Reading an antibody interface with a RelE/StbE toxin

The surface this antibody Fv covers is mostly helical, with a neighbouring strand, and it mixes hydrophobic side chains with polar and charged ones. It belongs to a bacterial addiction module toxin of the RelE/StbE family.

Target sequence: MRTIEYTTQFKRDYKREIKGKYKAVFSNLFIEIIDTLARDEPLAAKHRDHALSNNWQDHRDCHIKPDLVLIYRKPDRQTLQLVRLGSHSELSL

Starting design: VH: QVQLVQSGAEVKKPGASVKVSCKASGYTFPLYSDNWVRQAPGQGLEWMGEIRALFGDTYYDEKFQGRVTMTRDTSISTAYMELSRLRSDDTAVYYCARFDYSLKRSKEYWGQGTTVTVSS VL: DIQMTQSPSFLSASVGDRVTITCRASQSDSDNFAWYQQKPEKAPKRLIYKADTLDSGVPSRFSGSGSGTEFTLTISSLQPEDFATYYCQQYSLGSYTFGQGTKLEIK

Backbone model:
């Protein structure tokens, strides 16, 4: 199981999103997705986990909900880094 | 196997504070939340608050706001609940619990309970 | 503040009976709903989470259903070890509310 790290911007994103329309997922689905990623297990297809390119090289995008996106990376074999969290609009995707 | 082991029984006078500890073994602490639930004699379960592992953010039920402080020490896998300005109606068994409501790996663990008696 | 109301508060039944306990929330907050069993002098034990998902090791005679503001716990064939107090719970970030409990006694 990987060690979980986060960016300063992720912490701000998290604090915004726990007050938003998706607050309910943070007691269940959010935790499940992070735990799945930290264990290097595949996410269900509905979460659309995929690699990003260009500005987000070495980052991945998955959908906790259709418009609640997690941007993350695995910079080494033992780390899961949470980078951004928000809507497509919030993250300029 | 995950176990939550709480500190021993406490007897306190009105106006004092109590700090109950909850040590976890057998899992990593940062991903889950620790919750505190109390039960007065012959009464139902009463949620007091939680401390979330990821950032240590705390949420308290309004009944306890201003009197309760929840903290953690991740280096020793221990959560703490401190209740101040104790009254006789704070006499209860205090449980720590780890609530995990995820879709796949939902696990729930409870401590054995800590009896706190508040009397003159 | 979410209020949780269980009914009945007290229930007496025989071994083999089908038992249903209902819980109503004052407002809907998704299917984040759990059912707990507590025996005297013991910590509570979760039976069901996400309204209808059985916890591991819980006998299949227990089931949960419902959505919105009304949820039920059913025991399809009551056993002697099911004598306990049952609590519903609605859970969300920073808001975990238990119902007042239903004491189930075996005739």
């Amino acid at each position: 199981m990987r060690t979980i790290e986060y960016t300063t911007q992720f912490k701000r994103d998290y604090k915004r999103e726990i007050k938003g329309k998706y607050k309910a997922v943070f007691s269940n689905l959010f935790i499940e997705i992070i735990d799945t990623l930290a264990r290097d297990e595949p996410l269900a297809a509905k979460h659309r986990d995929h690699a990003l390119s260009n500005n987000w090289q070495d980052h991945r995008d998955c959908h906790i909900k259709p418009d609640l996106v997690l941007i993350y990376r695995k910079p080494d074999r033992q780390t899961l880094q949470l980078v951004r969290l928000g809507s497509h609009s919030e993250l300029s995707l | 196997q995950v176990q939550l082991v709480q500190s021993g029984a406490e007897v306190k006078k009105p106006g004092a504070s109590v700090k109950v500890s909850c040590k976890a073994s057998g899992y990593t602490f940062p991903l889950y939340s620790d919750n505190w639930v109390r039960q007065a004699p012959g009464q139902g379960l009463e949620w007091m608050g939680e401390i979330r592992a990821l950032f240590g953010d705390t949420y308290y039920d309004e009944k306890f706001q201003g009197r309760v402080t929840m903290t953690r020490d991740t280096s020793i896998s221990t959560a703490y609940m401190e209740l101040s300005r104790l009254r006789s109606d704070d006499t209860a068994v205090y449980y720590c619990a780890r609530f995990d409501y995820s879709l796949k790996r939902s696990k729930e663990y409870w401590g054995q309970g800590t009896t706190v008696t508040v009397s003159s | 503040d979410i209020q949780m109301t269980q009914s009945p508060s007290f229930l007496s039944a025989s071994v083999g009976d089908r038992v249903t306990i209902t819980c109503r929330a004052s407002q809907s907050d998704s299917d984040n709903f759990a059912w707990y069993q507590q025996k005297p002098e013991k910590a509570p034990k979760r039976l069901i989470y996400k309204a209808d998902t059985l916890d591991s090791g819980v006998p299949s005679r227990f089931s949960g259903s419902g959505s919105g503001t009304e949820f039920t716990l059913t025991i399809s064939s009551l056993q002697p070890e099911d004598f306990a107090t049952y609590y519903c719970q609605q859970y969300s970030l920073g808001s975990y509310t238990f119902g007042q409990g239903t004491k189930l006694e075996i005739k």

All structures and binding outcomes here are computed by a model, not measured. Residues are numbered sequentially along each chain, not by an antibody scheme. Each candidate is built from and compared with the reference, the best design so far.

Q: What do heavy-chain L54N and light-chain N32K do to the starting design?

A: The candidate comes out far behind in the prediction. Originally, heavy-chain L54 rests against target Y6, while light-chain N32 hydrogen-bonds to target N28 and the backbone of A24. Losing either the hydrophobic contact or the amide could matter, but the model cannot place this candidate reliably.

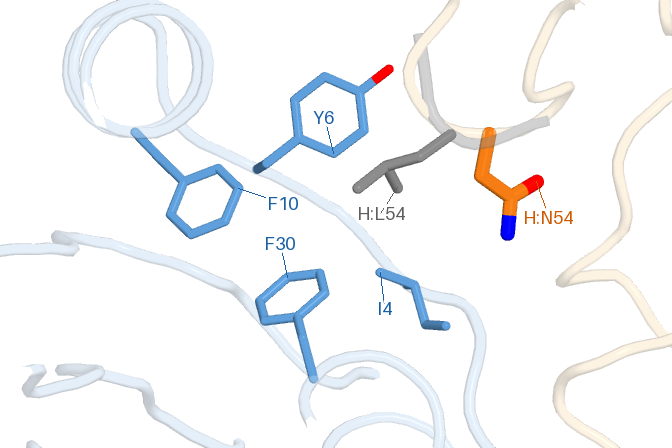
Heavy-chain L54N near target I4, Y6, F10 and F30, with the old side chain gray, the new one orange and target residues blue. In every panel, a dashed line is a polar contact in that particular model; the discussion ignores those that don't recur across predictions.

Q: How do heavy-chain F29S and light-chain D55A fare?

A: They come out ahead in the prediction and enter the reference. Neither old residue holds a steady target contact, and of the new ones only heavy-chain S29 grazes target M1. Elsewhere, heavy-chain L31 gains packing against target M1 and I31, and heavy-chain D57 gains a hydrogen bond to target Y14, although some other contacts go. The benefit may be indirect, through a shift in how the loops sit.

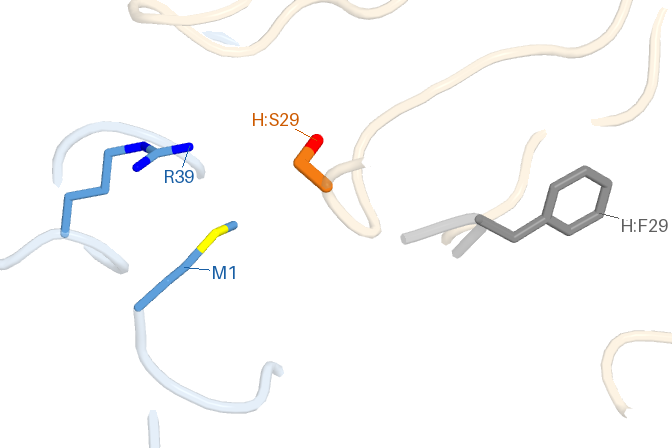
Heavy-chain F29S near target M1 and R39, with the old binder laid onto the new pose.

Q: What follows from heavy-chain R52Q with light-chain S92E?

A: The score is about level, so the reference stays. Heavy-chain Q52 gives up the arginine's hydrogen bond to the backbone of target F26, and light-chain E92 only brushes target K23 and S27. Heavy-chain D57 trades its bond to target Y14 for a salt bridge with K15, which may compensate.

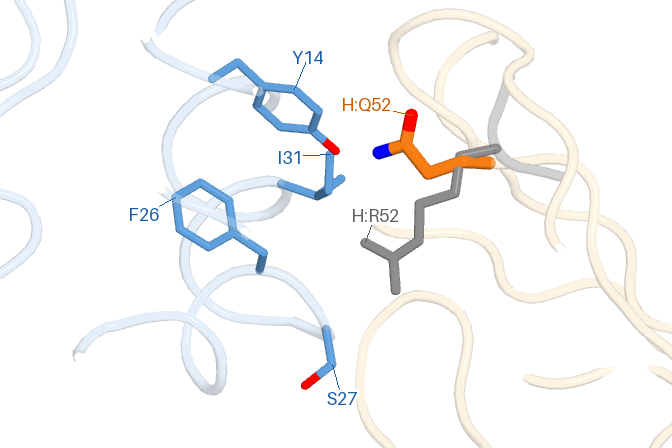
Heavy-chain R52Q near target Y14, F26, S27 and I31.

Q: What about heavy-chain S29K and D57I?

A: By the model, binding is much less likely. Isoleucine cannot keep the aspartate's hydrogen bond to target Y14, and lysine puts a long, charged side chain near target M1. Without a dependable structure, either explanation remains a guess.

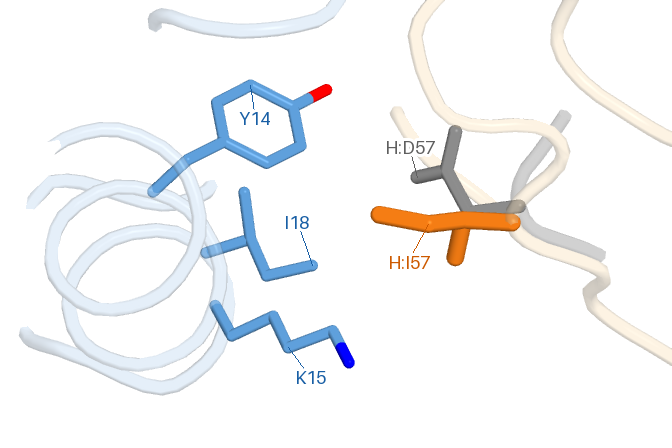
Heavy-chain D57I near target Y14, K15 and I18.

Q: How does a candidate with heavy-chain L31I and K104S compare?

A: It is inferior by the score. In CDR-H1, L31 reaches target M1, I4, I31, I34 and D35, whereas isoleucine, which branches closer to the backbone, misses M1 and D35. Heavy-chain S104 also loses the lysine's salt bridge with target E41. Either loss could account for the decline.

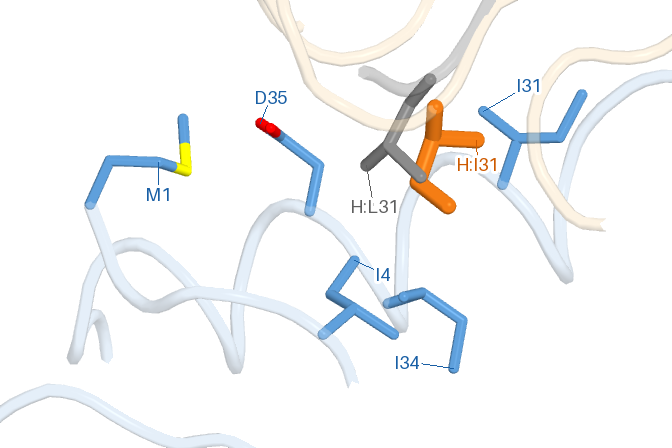
Heavy-chain L31I among target M1, I4, I31, I34 and D35.

Q: What happens with light-chain Y91T and L93Y?

A: The prediction puts this pair far behind, with no reliable pose. In the reference's CDR-L3, Y91 only skims target S27, while L93 lies against target I18 and bonds to S27 through its own backbone. Tyrosine may be too bulky for the leucine's place, though its effect is not isolated.

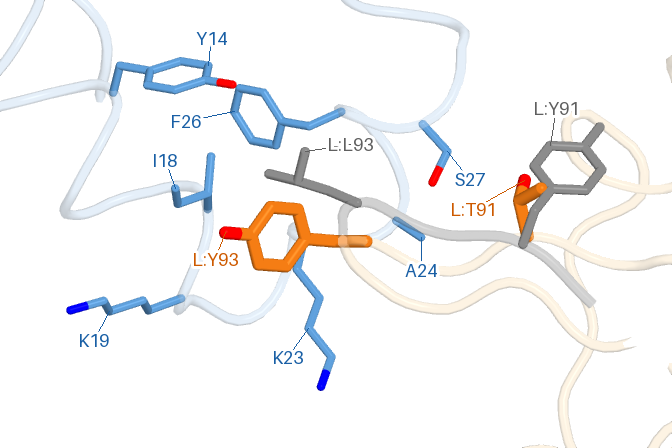
Light-chain L93Y and Y91T near target residues including I18, F26 and S27.

Q: Where do heavy-chain L31A and Y59N lead?

A: This candidate is far inferior by the score, and its placement is uncertain. Alanine is probably too short for the broad patch around target I4, I31 and I34. The other mutation removes a ring that leans on target I18, so two packing sites may suffer at once.

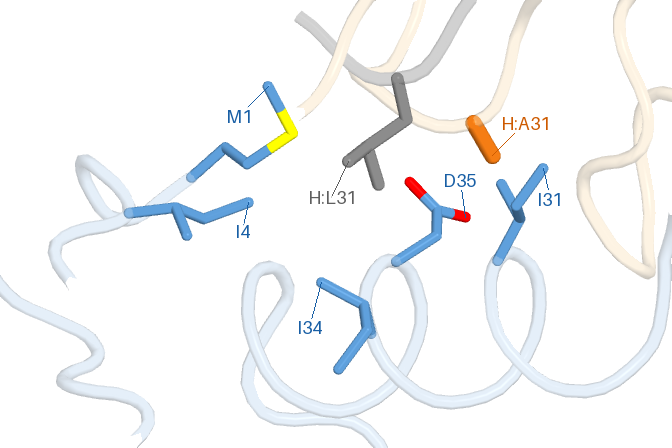
Heavy-chain L31A among target M1, I4, I31, I34 and D35.

Q: What comes of heavy-chain Y101F and light-chain D29N?

A: Binding is about as likely as before, by the model, and neither is kept. Heavy-chain F101 exchanges the tyrosine's packing against target I31 for glancing contacts with S27 and E32. Light-chain position 29 just reaches target A24 either way, suggesting that its charge matters little.

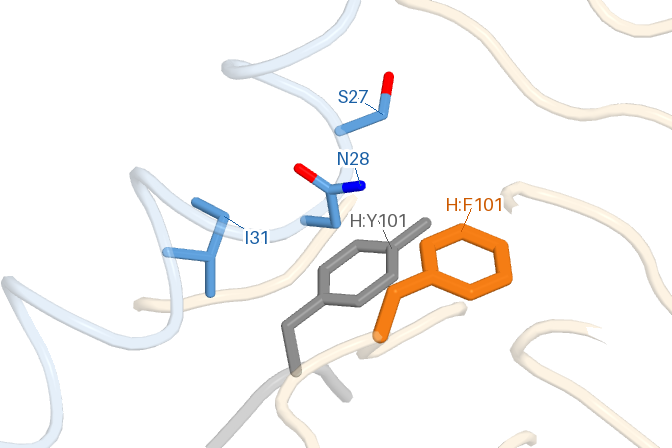
Heavy-chain Y101F near target S27, N28 and I31.

Q: How do heavy-chain D57T and light-chain Y91R perform?

A: They fall far behind in the prediction. Threonine may not reproduce the aspartate's bond to target Y14, and arginine brings a charge where tyrosine hardly meets target S27. No trustworthy pose is available to check either idea.

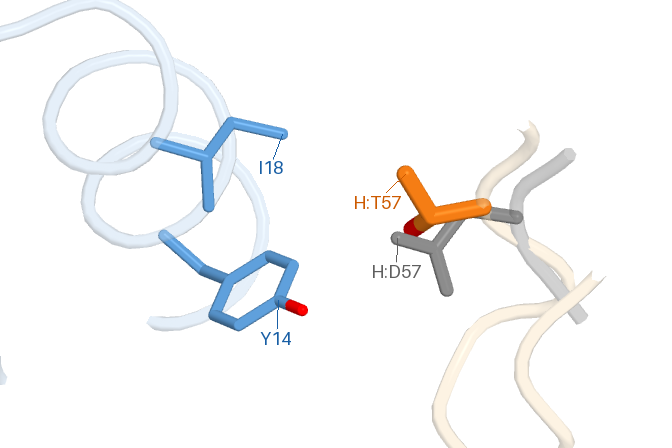
Heavy-chain D57T near target Y14 and I18.

Q: And heavy-chain D57Y with heavy-chain Y101M?

A: The model finds this candidate much less likely to bind and cannot settle its position. A large ring replaces the small acid that bonds to target Y14, while a flexible side chain replaces the ring against target I31. The two effects cannot be separated.

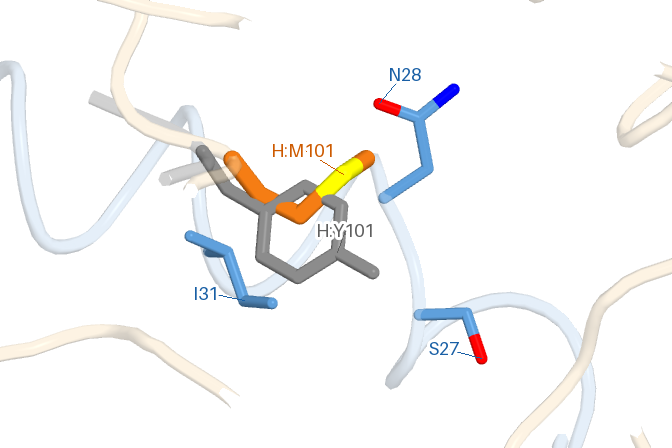
Heavy-chain Y101M near target S27, N28 and I31.

Q: What if heavy-chain D57I is paired with light-chain D29E?

A: The result is inferior by the score. Heavy-chain I57 packs against target Y14 and I18 but loses the hydrogen bond, and light-chain E29 loses a faint contact with target A24. Packing seems not to replace the polar interaction. Because a pose survives here, D57I alone probably does not explain the larger drop seen with heavy-chain S29K.

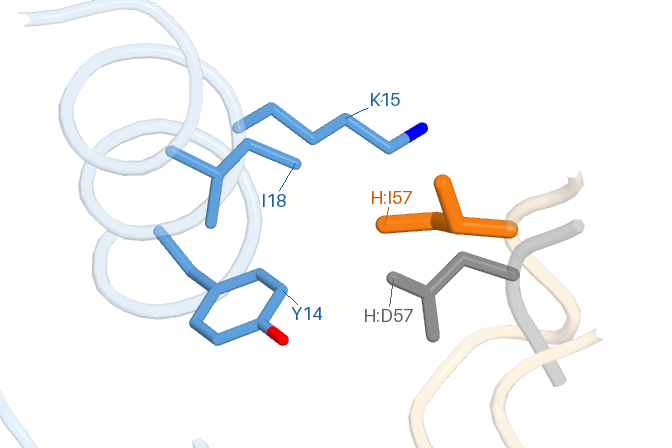
Heavy-chain D57I beside target Y14, K15 and I18.

Q: What is the effect of heavy-chain Y101H and light-chain N32Y?

A: Superior by the score, this candidate becomes the reference. Heavy-chain H101 keeps the packing against target I31. Light-chain N32 makes only fleeting contacts by this stage, whereas Y32 both packs against and hydrogen-bonds to target N28. Nearby, light-chain D31 gains a bond to target S27. A closer CDR-L1 fit plausibly outweighs the losses, which include a salt bridge between light-chain K50 and target E32, but neither mutation is tested alone.

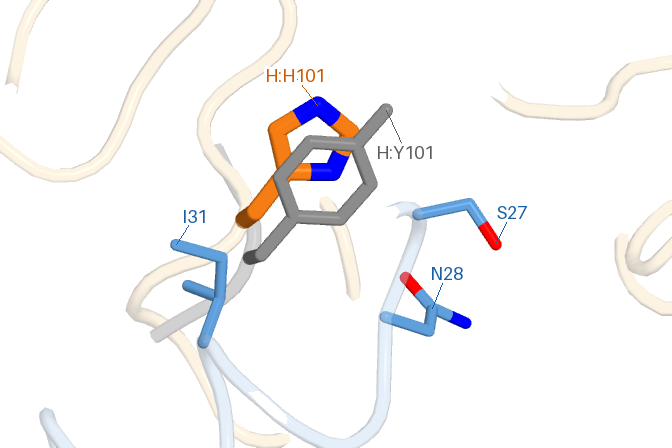
Heavy-chain Y101H near target S27, N28 and I31.

Q: How do heavy-chain P30E and H101L turn out?

A: They come out ahead in the prediction, and both are carried forward. Heavy-chain E30 loses the proline's contact with target M1, while L101 offers target I31 a fully hydrophobic partner. Heavy-chain F55 gains packing against target F30, though light-chain D31 loses its bond to target S27. Better hydrophobic fit is possible, but the contacts give no clear cause.

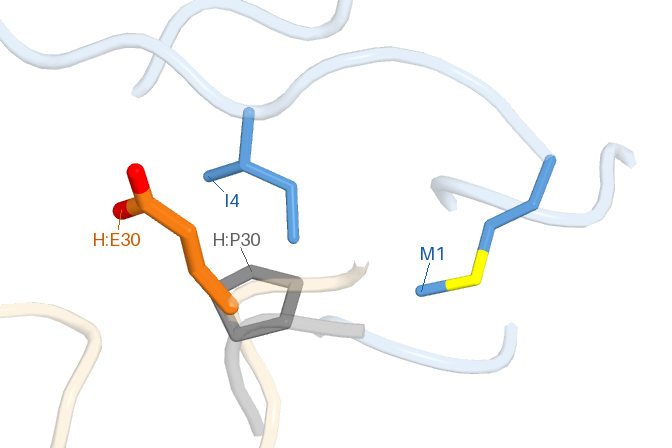
Heavy-chain P30E near target M1 and I4.

Q: What do heavy-chain S102M and light-chain L93K bring?

A: Binding becomes far less likely, by the model. Methionine packs against target M1 and D35 but sacrifices the serine's hydrogen bond to target R39. Lysine loses the leucine's packing against target I18 and S27, along with the backbone bond to S27. Each new side chain appears poorly matched to its predecessor's job.

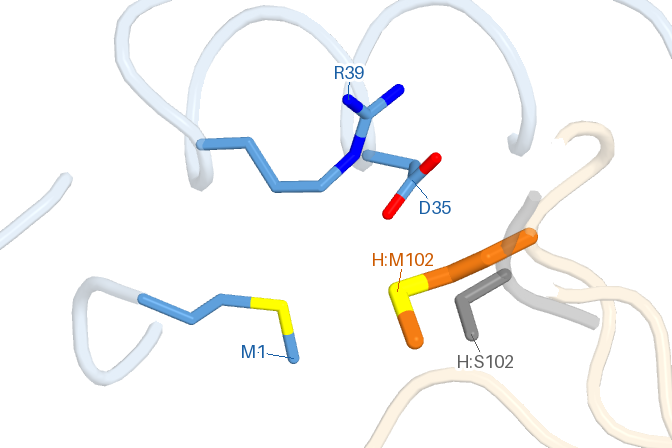
Heavy-chain S102M near target M1, D35 and R39.

Q: Where do heavy-chain R105Y and light-chain Y32I stand?

A: They roughly tie with the reference in the prediction and are not adopted. Heavy-chain Y105 lies against target R39, where the arginine no longer has a steady contact. Light-chain I32 still packs against target N28 but lacks the tyrosine's hydrogen bond, which in this reference goes to target E32. Gain and loss may cancel.

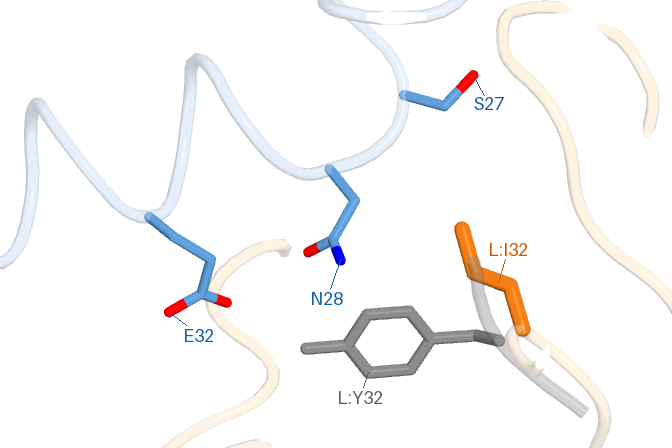
Light-chain Y32I near target S27, N28 and E32.

Q: What results from heavy-chain D57N and light-chain S92K?

A: The candidate comes out behind in the prediction. Heavy-chain N57 keeps the bond and packing with target Y14 and adds I18, while light-chain K92 loses a marginal contact with target S27. These local changes explain little. Packing lost elsewhere, against target I31, N28 and S27, may matter more.

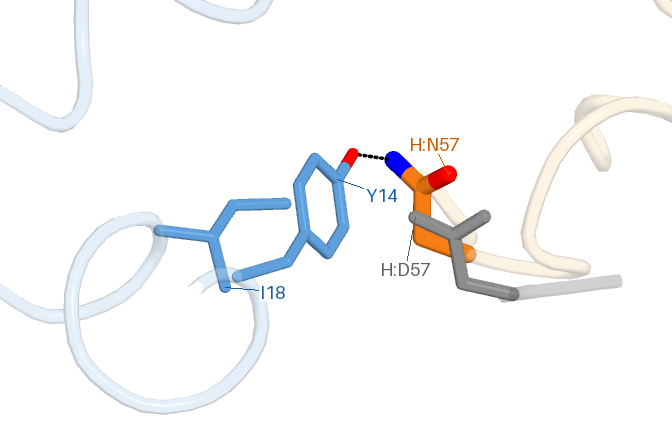
Heavy-chain D57N near target Y14 and I18.

The best design overall carries heavy-chain F29S, P30E and Y101L with light-chain N32Y and D55A. It comes out far ahead of the start in the prediction, and its modelled interface is moderately confident.

Final design: VH: QVQLVQSGAEVKKPGASVKVSCKASGYTSELYSDNWVRQAPGQGLEWMGEIRALFGDTYYDEKFQGRVTMTRDTSISTAYMELSRLRSDDTAVYYCARFDLSLKRSKEYWGQGTTVTVSS VL: DIQMTQSPSFLSASVGDRVTITCRASQSDSDYFAWYQQKPEKAPKRLIYKADTLASGVPSRFSGSGSGTEFTLTISSLQPEDFATYYCQQYSLGSYTFGQGTKLEIK

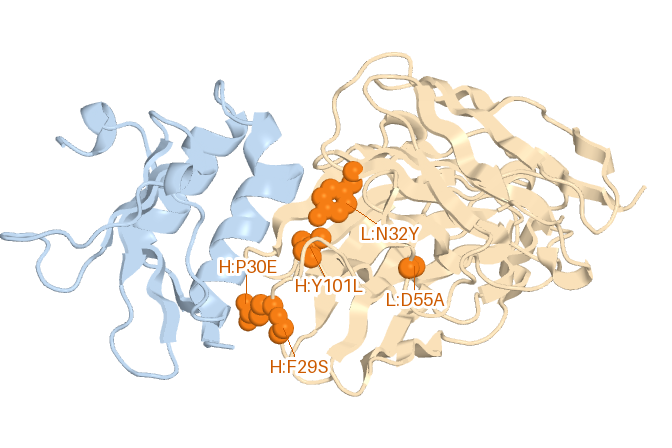
The final complex, with the target pale blue, the binder pale orange and side chains that differ from the start as orange spheres.

Against this target, the predictions favor hydrophobic contacts spread over several loops. Heavy-chain L31 covers the patch around target I4, I31 and I34, supported by heavy-chain L54 and L101, though position 101 also accepts rings. The aromatic heavy-chain F55 meets target Y6, F10, Y14 and F30. Light-chain L93 covers target I18, and light-chain position 32 suits a side chain large enough to pack against target N28.

They also favor hydrogen bonds around that packing, notably from heavy-chain D57 to target Y14 and from the small heavy-chain S102 to target R39. The changes to avoid are replacing heavy-chain D57, shortening or rebranching heavy-chain L31, enlarging heavy-chain S102, and putting a charge or a large ring at light-chain position 93. Each of these cautions rests on paired mutations, so it is an inference from the predictions.